A lone aspartate supplies the only acidic side chain at this site on the target, a stress-response A/B barrel domain-containing protein from Ustilaginales.

Target sequence: MPVIHVVSFKYKESVSSQERLELYSQFGTFKTQCLYTDNQPYILGLKSSTENTSPENAGKGFHHIFITTFPSQDHVKYYLDKDPVHLAFVDKVKAALDDVFIYDFDV

Starting minibinder, 80 residues: GRVRLSLEDRRAVQYVAAYAGPKLLEAASALRGGEPAAEDVRRFLRMLRAPENARFYKGYEEVRESVIAMLERRLREAEQ

In silico complex, binder last:
Amino acid sequence: MPVIHVVSFKYKESVSSQERLELYSQFGTFKTQCLYTDNQPYILGLKSSTENTSPENAGKGFHHIFITTFPSQDHVKYYLDKDPVHLAFVDKVKAALDDVFIYDFDV
Amino acid sequence: GRVRLSLEDRRAVQYVAAYAGPKLLEAASALRGGEPAAEDVRRFLRMLRAPENARFYKGYEEVRESVIAMLERRLREAEQ
């Protein structure tokens, strides 16, 4: 069952607009650079935005959102636990965030 | 020649490259296979060692040095 993995970042005030965009762009490389155990890309889709355009304007101050589609829960587990491209990004971004939102569901 | 890289070797290369950013990550693509050309490994090593890239590893210098040492060892193995 494919999985939709939704992540949104709320950056610390001290993090510059340029650094935020560099991190956003780095996340954008995941679709081609995250490789599974068979050495093949495994992310089926990646949609993301730097701007909340909702009429309700209830984004709670979050700055960026990334919607990533995985083929299965096993792929999500690998992404979170083992994928070096993702793990390096987590290590890099964690000091920049005030808050993170994560929500997964099967489709 | 060709250099043999284990799955764990390749993961370590991808980690250090991704940590520095898109330029080094793109260079690491030549090392994704289990047997990259020695020339591609040497080019990646030059980039990993370059002062303009070394600064990205503040606080992570041991990880960077471990990958350098591993790749140098794999290159020596390929010469024999």
């Amino acid at each position: 069952m494919p999985v939709i993995h939704v992540v949104s970042f709320k950056y610390k005030e001290s993090v510059s607009s340029q650094e935020r965009l560099e991190l956003y762009s780095q996340f954008g490389t995941f679709k081609t650079q995250c490789l599974y155990t068979d050495n093949q890309p495994y992310i089926l889709g990646l949609k993301s935005s730097t701007e909340n355009t909702s009429p309700e304007n209830a984004g709670k101050g979050f700055h960026h959102i990334f919607i990533t589609t995985f083929p299965s829960q096993d792929h999500v587990k690998y992404y979170l636990d083992k994928d070096p491209v993702h793990l390096a990004f987590v290590d890099k971004v964690k000091a920049a965030l005030d808050d993170v939102f994560i929500y997964d569901f099967d489709v | 020649g060709r250099v043999r890289l284990s799955l764990e070797d390749r993961r370590a290369v991808q980690y250090v490259a991704a940590y520095a950013g898109p330029k080094l990550l793109e260079a690491a693509s030549a090392l994704r296979g289990g047997e990259p050309a020695a020339e591609d490994v040497r080019r990646f090593l030059r980039m990993l060692r370059a002062p303009e890239n070394a600064r990205f590893y503040k606080g992570y210098e041991e990880v960077r040095e471990s990958v350098i040492a591993m790749l140098e060892r794999r290159l020596r193995e390929a010469e024999q």

Every structure and effect here comes from a prediction model, with no binding measured.

The target's aspartate, D91, initially meets binder Y15, Y19 and Y60. The binder's first helix lies along target P84, V85 and A88, while its second reaches Q33 and L35. Substitutions are always in the binder, and each variant is built on and compared with the working design, the best so far.

Is the R32A+Y60F variant a poorer binder than the starting design?

Prediction: Yes, a poorer binder, with no reliable placement. Alanine removes the second-helix arginine that hydrogen-bonds to target Q33 and rests against L35. Phenylalanine removes a hydroxyl from the loop residue beside target D91. Either loss could matter.

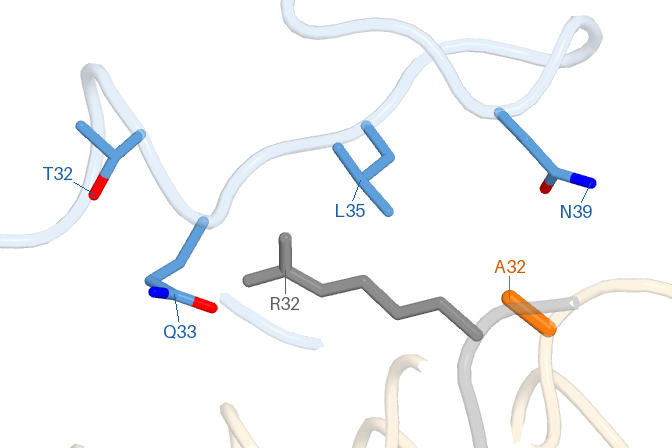
R32A, with the old side chain gray, the new one orange, and target T32, Q33, L35 and N39 blue. Throughout, dashed lines are the polar contacts of just the one model drawn; the description keeps to bonds found in a majority of the models.

Is binding increased, decreased or unchanged by L25M+Y60K?

Prediction: Increased, and both are carried forward. On the second helix, methionine keeps leucine's contacts with target Q33 and V85. Lysine replaces tyrosine's packing against target D91 with a salt bridge. That charge pairing is a plausible cause, though neither substitution is tested alone.

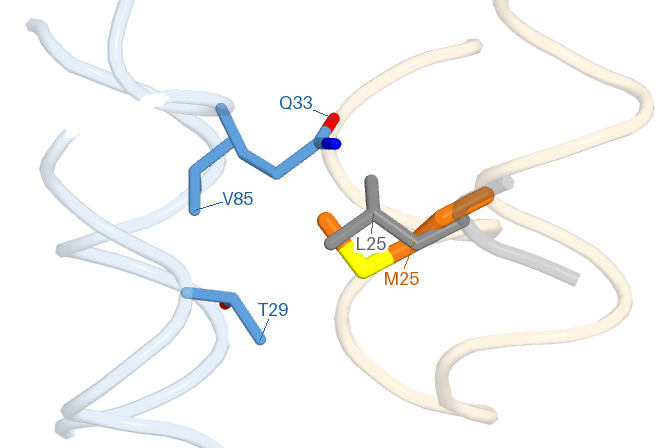
L25M beside target T29, Q33 and V85.

Does Y15L+E26N weaken or strengthen binding?

Prediction: It strengthens binding greatly, and both join the working design. Binder Y15 touches target L87 and A88 and hydrogen-bonds to D91; the smaller, nonpolar leucine settles against P84 and A88. Binder N26 hydrogen-bonds to target Q33, where glutamate had no lasting contact.

Elsewhere, binder Q14 gains target V85 and the Q33 backbone, and binder Y19 takes over hydrogen bonding to D91, while binder A18 and Y19 lose some packing. The pair appears to reseat the first helix.

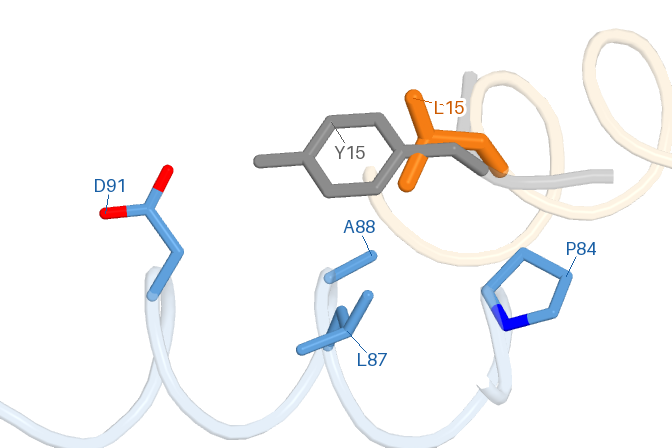
Y15L among target P84, L87, A88 and D91.

Is Q14N+R32M likely to gain or lose affinity?

Prediction: Likely to lose a great deal, and no dependable complex emerges. Asparagine may be too short to reach the target's Q33 backbone, P84 and V85 as glutamine does. Methionine cannot reproduce arginine's side-chain hydrogen bonds to target Q33 and the T32 backbone.

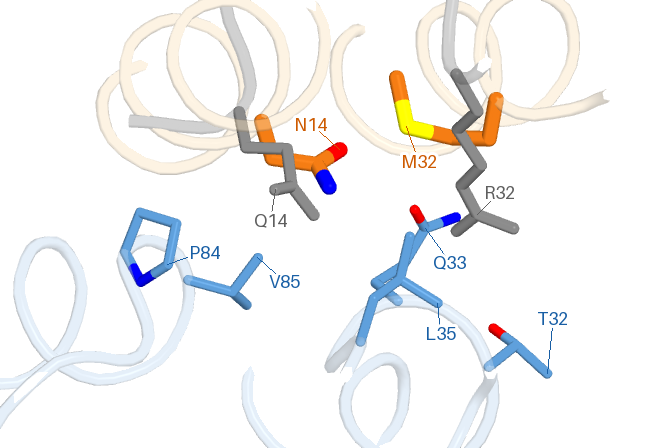
Q14N+R32M with target T32, Q33, L35, P84 and V85.

Frankly, is A18G+M25L bad news for binding?

Prediction: Yes, binding suffers. Glycine keeps the backbone hydrogen bond to target Q26. Leucine retains target Q26 and Q33, adding V85 and a backbone hydrogen bond to Q33. These contacts do not explain the decline, although glycine may loosen the first helix.

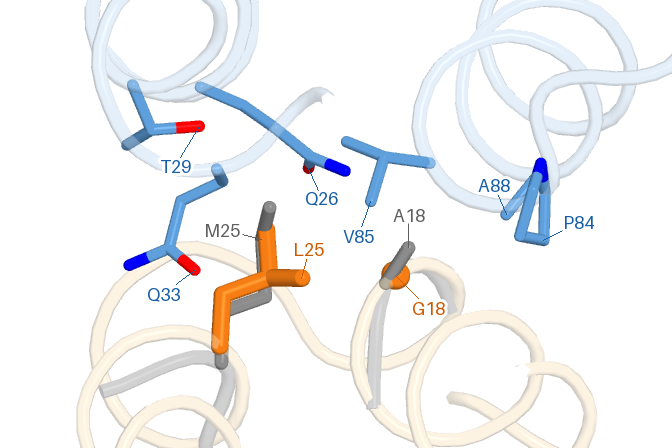
A18G+M25L near target Q26, T29, Q33 and V85.

Is the R10N+M25I variant a poorer binder than the working design?

Prediction: Yes, far poorer, and its position is uncertain. Binder R10 only grazes target N39, whereas M25 lies against target Q26 and Q33. Isoleucine branches near the backbone and may fit less readily there, but asparagine could also unsettle the first helix.

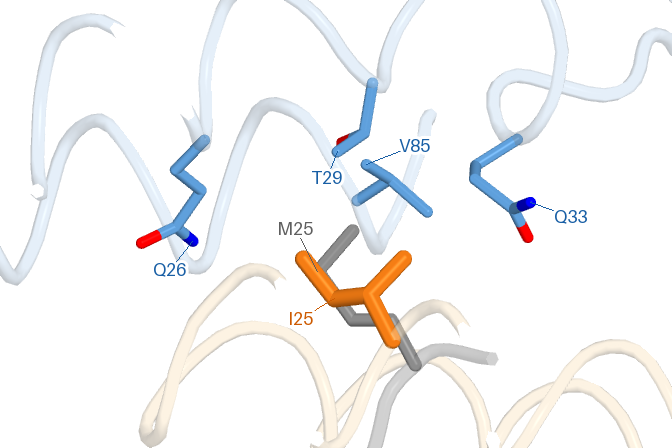
M25I beside target Q26, T29, Q33 and V85.

Does A20Y+G21W leave binding increased, decreased or unchanged?

Prediction: Sharply decreased, without a convincing bound arrangement. Binder A20 and G21 sit where the first helix turns into the second, both brushing target K92 and the glycine also Q26. Two aromatic rings may crowd or distort this turn.

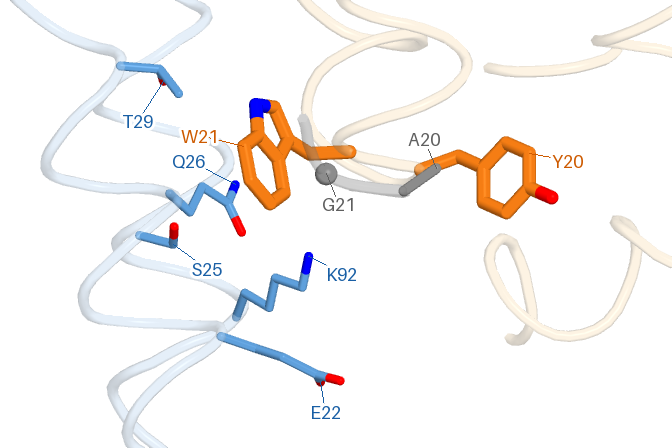
A20Y+G21W with target E22, S25, Q26, T29 and K92.

Does A18W+R32F weaken or strengthen binding?

Prediction: It weakens binding greatly, and the model cannot place the variant reliably. Binder A18 lies close enough for a backbone hydrogen bond to target Q26, so tryptophan may lack room. Phenylalanine also forfeits arginine's polar links to target T32 and Q33.

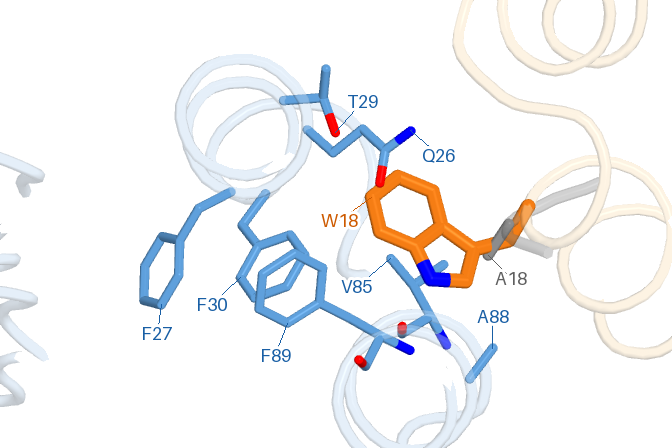
A18W among target Q26, F27, F30, V85, A88 and F89.

Should M25E+R32Y be expected to gain or lose affinity?

Prediction: To lose heavily, with no trustworthy docking. Glutamate puts a charge where methionine nestles against target Q26 and Q33, which may be costly to bury. Tyrosine probably cannot match arginine's flexible reach to target T32 and Q33.

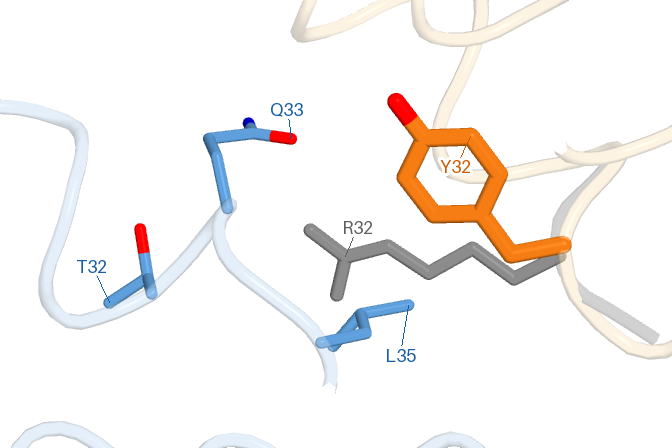
R32Y laid onto the earlier design's pose, beside target T32, Q33 and L35.

Does A18G+P22M spell trouble for binding?

Prediction: Yes, binding suffers badly. Glycine again keeps its backbone bond to target Q26. Binder P22, at the start of the second helix, touches target Q26 and T29, but methionine retains only T29. Binder Y19 also loses its backbone hydrogen bond to target K92. Both substitutions add flexibility, which may loosen this region.

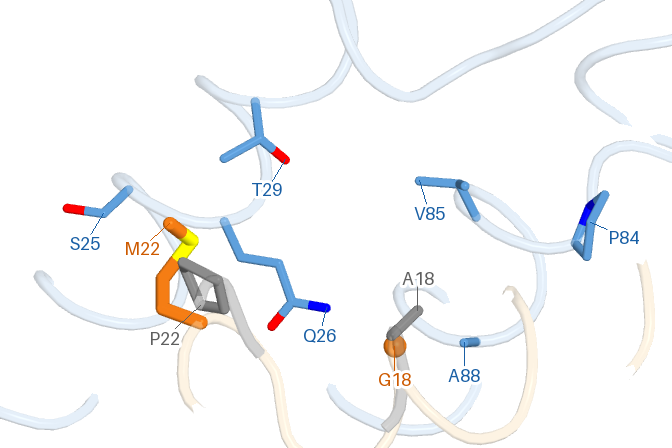
A18G+P22M near target Q26, T29, V85 and A88.

Is the A20P+K60G variant a poorer binder than the working design?

Prediction: Yes, much poorer, and the complex is unresolved. Glycine removes the salt bridge to target D91. Binder A20 scarcely meets target K92, but proline there could distort the end of the first helix.

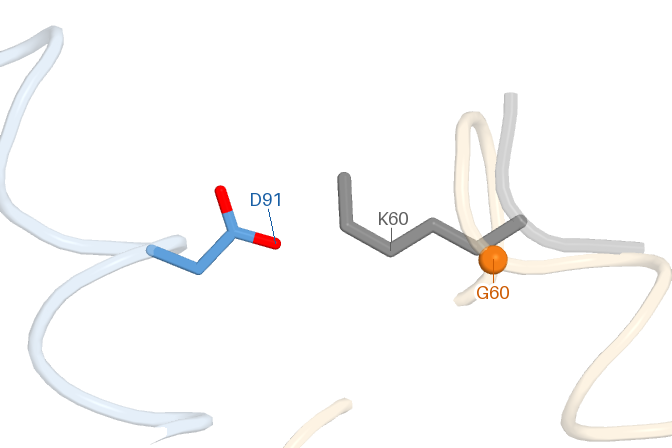
K60G overlaid on the earlier design's pose, with target D91.

Is binding increased, decreased or unchanged with R11G+A20E?

Prediction: Greatly decreased, with no credible placement. On the first helix, binder R11 hydrogen-bonds to the backbone of target Y36 and leans on P84; glycine has no side chain for either job. The faint contact between binder A20 and target K92 says little about glutamate's part.

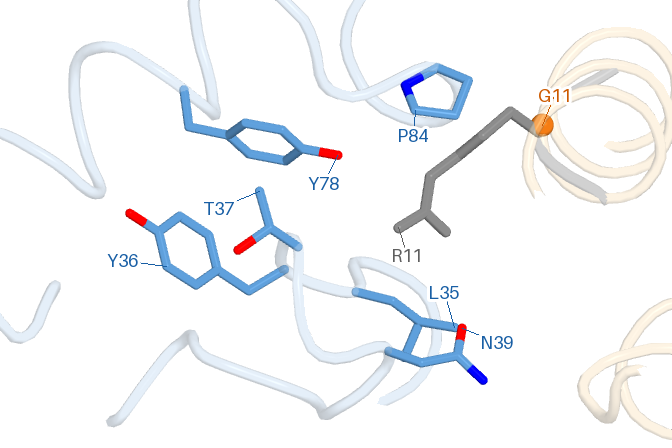
R11G laid onto the earlier design's pose, near target Y36, Y78 and P84.

Does R11M+K60I weaken or strengthen binding?

Prediction: It weakens binding severely, leaving the bound geometry in doubt. Methionine cannot supply arginine's hydrogen bond to target Y36, and isoleucine cannot form a salt bridge with target D91. Nonpolar bulk seems a poor replacement for at least one of these charged groups.

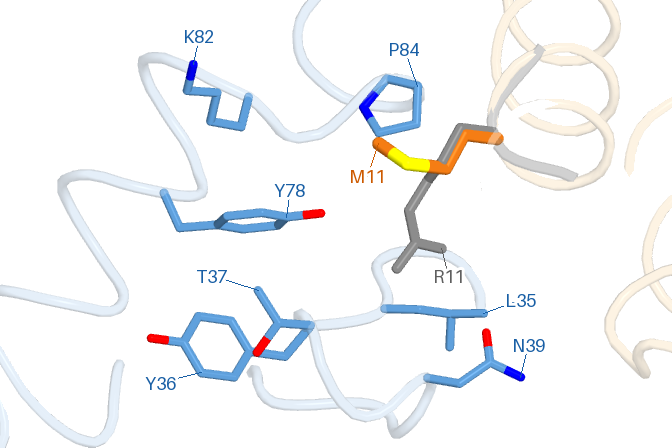
R11M overlaid on the earlier design's pose, near target Y36, Y78, K82 and P84.

Is A18R+A20F likely to gain or lose affinity?

Prediction: Likely to lose substantially, and no clear binding mode appears. Large side chains replace two first-helix alanines, one bonded through its backbone to target Q26, the other skimming target K92. Crowding is a reasonable inference, though it cannot be assigned to either position.

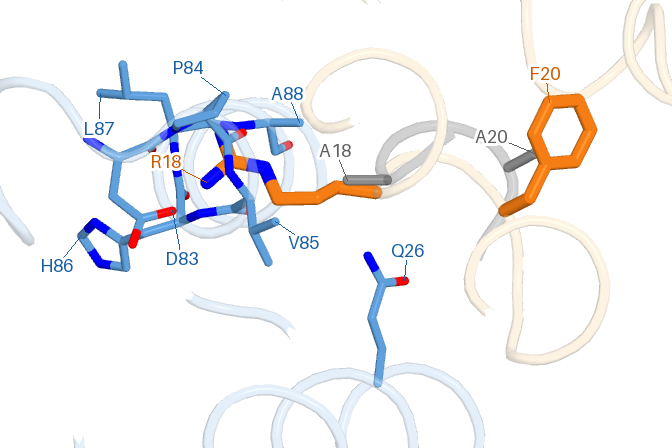
A18R+A20F with target Q26, P84, V85 and A88.

Put plainly, is R10I+L24M bad news for binding?

Prediction: No, good news: binding rises, and both enter the working design. Isoleucine, like arginine before it, only brushes target N39. Neither leucine nor methionine at position 24, in the second helix, holds a steady target contact. The contacts leave this gain unexplained.

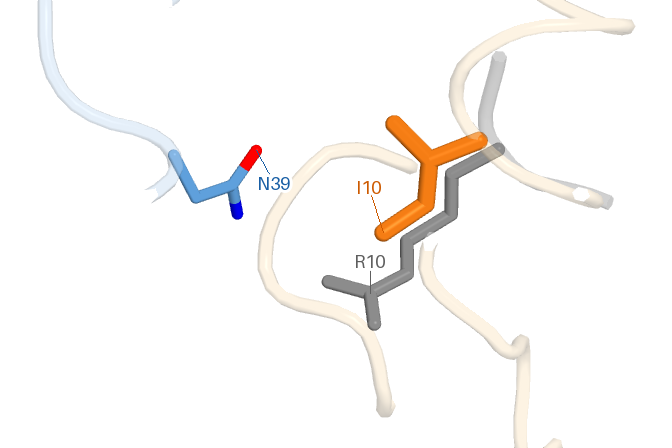
R10I beside target N39.

Is the I10R+L15Y variant a poorer binder than the working design?

Prediction: Yes, far poorer. Arginine loses the faint contact with target N39. Tyrosine trades target P84 for L87 and hydrogen-bonds to D91 again, while binder Y19 loses its own bond to D91. Binder Q14 lets go of target Q33 and V85, although binder A18 and Y19 regain packing and R32 gains a bond to the target's N39 backbone.

This largely reverses the rearrangement seen with Y15L+E26N, suggesting that leucine helps seat the helix.

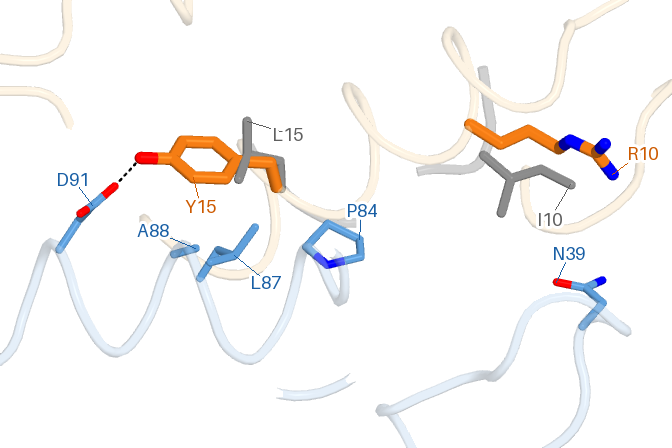
I10R+L15Y with target N39, P84, L87, A88 and D91.

Does L15V+R32A leave binding increased, decreased or unchanged?

Prediction: Greatly decreased, with no reliable fit to inspect. Valine may be too short to span target P84 and A88 as leucine does. Alanine gives up arginine's hold on the target's T32 backbone and L35.

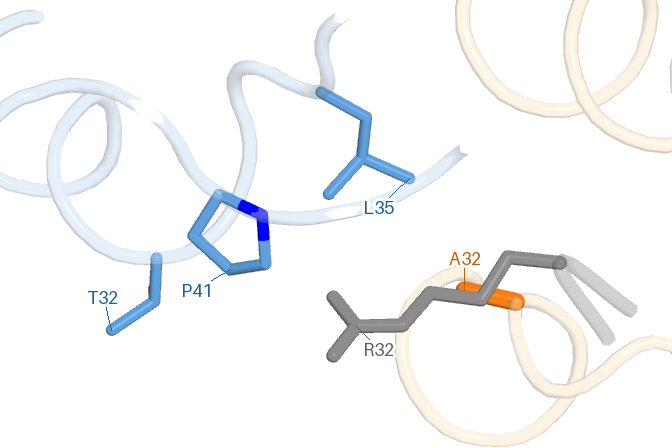
R32A near target T32, L35 and P41.

The best design overall carries R10I+Y15L+L24M+L25M+E26N+Y60K. It is predicted to bind far better than the start, and its interface is modelled with confidence.

Final sequence: GRVRLSLEDIRAVQLVAAYAGPKMMNAASALRGGEPAAEDVRRFLRMLRAPENARFYKGKEEVRESVIAMLERRLREAEQ

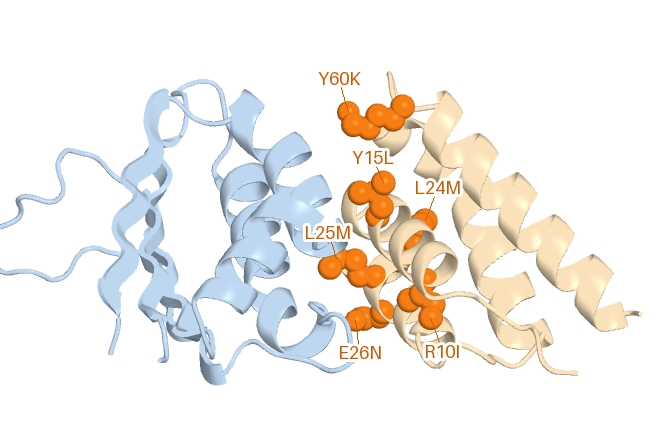
The final complex, with the target pale blue, the binder pale orange, and side chains that differ from the start as orange spheres.

What does this target want from a binder?

The predictions favor a first helix that covers target P84, V85 and A88 with binder R11, Q14, L15 and Y19. That suggests long polar side chains at 11 and 14, a medium aliphatic one at 15, and a tyrosine at 19 to hydrogen-bond to target D91. A positive lysine at binder position 60 completes the pairing with that aspartate.

On the second helix, they favor rigid P22 and flexible, nonpolar M25 against the target's Q26, T29 and Q33 surface, with a neutral asparagine at binder position 26. Arginine at binder position 32 reaches target T32, L35 and N39, and every variant replacing it fares worse.

Because substitutions come in pairs, individual preferences remain inferences. Within that limit, the predictions argue against tyrosine or valine at binder position 15, glycine or bulk at 18, replacing the small residues at 20 and 21, and removing the positive charges at 11, 32 and 60.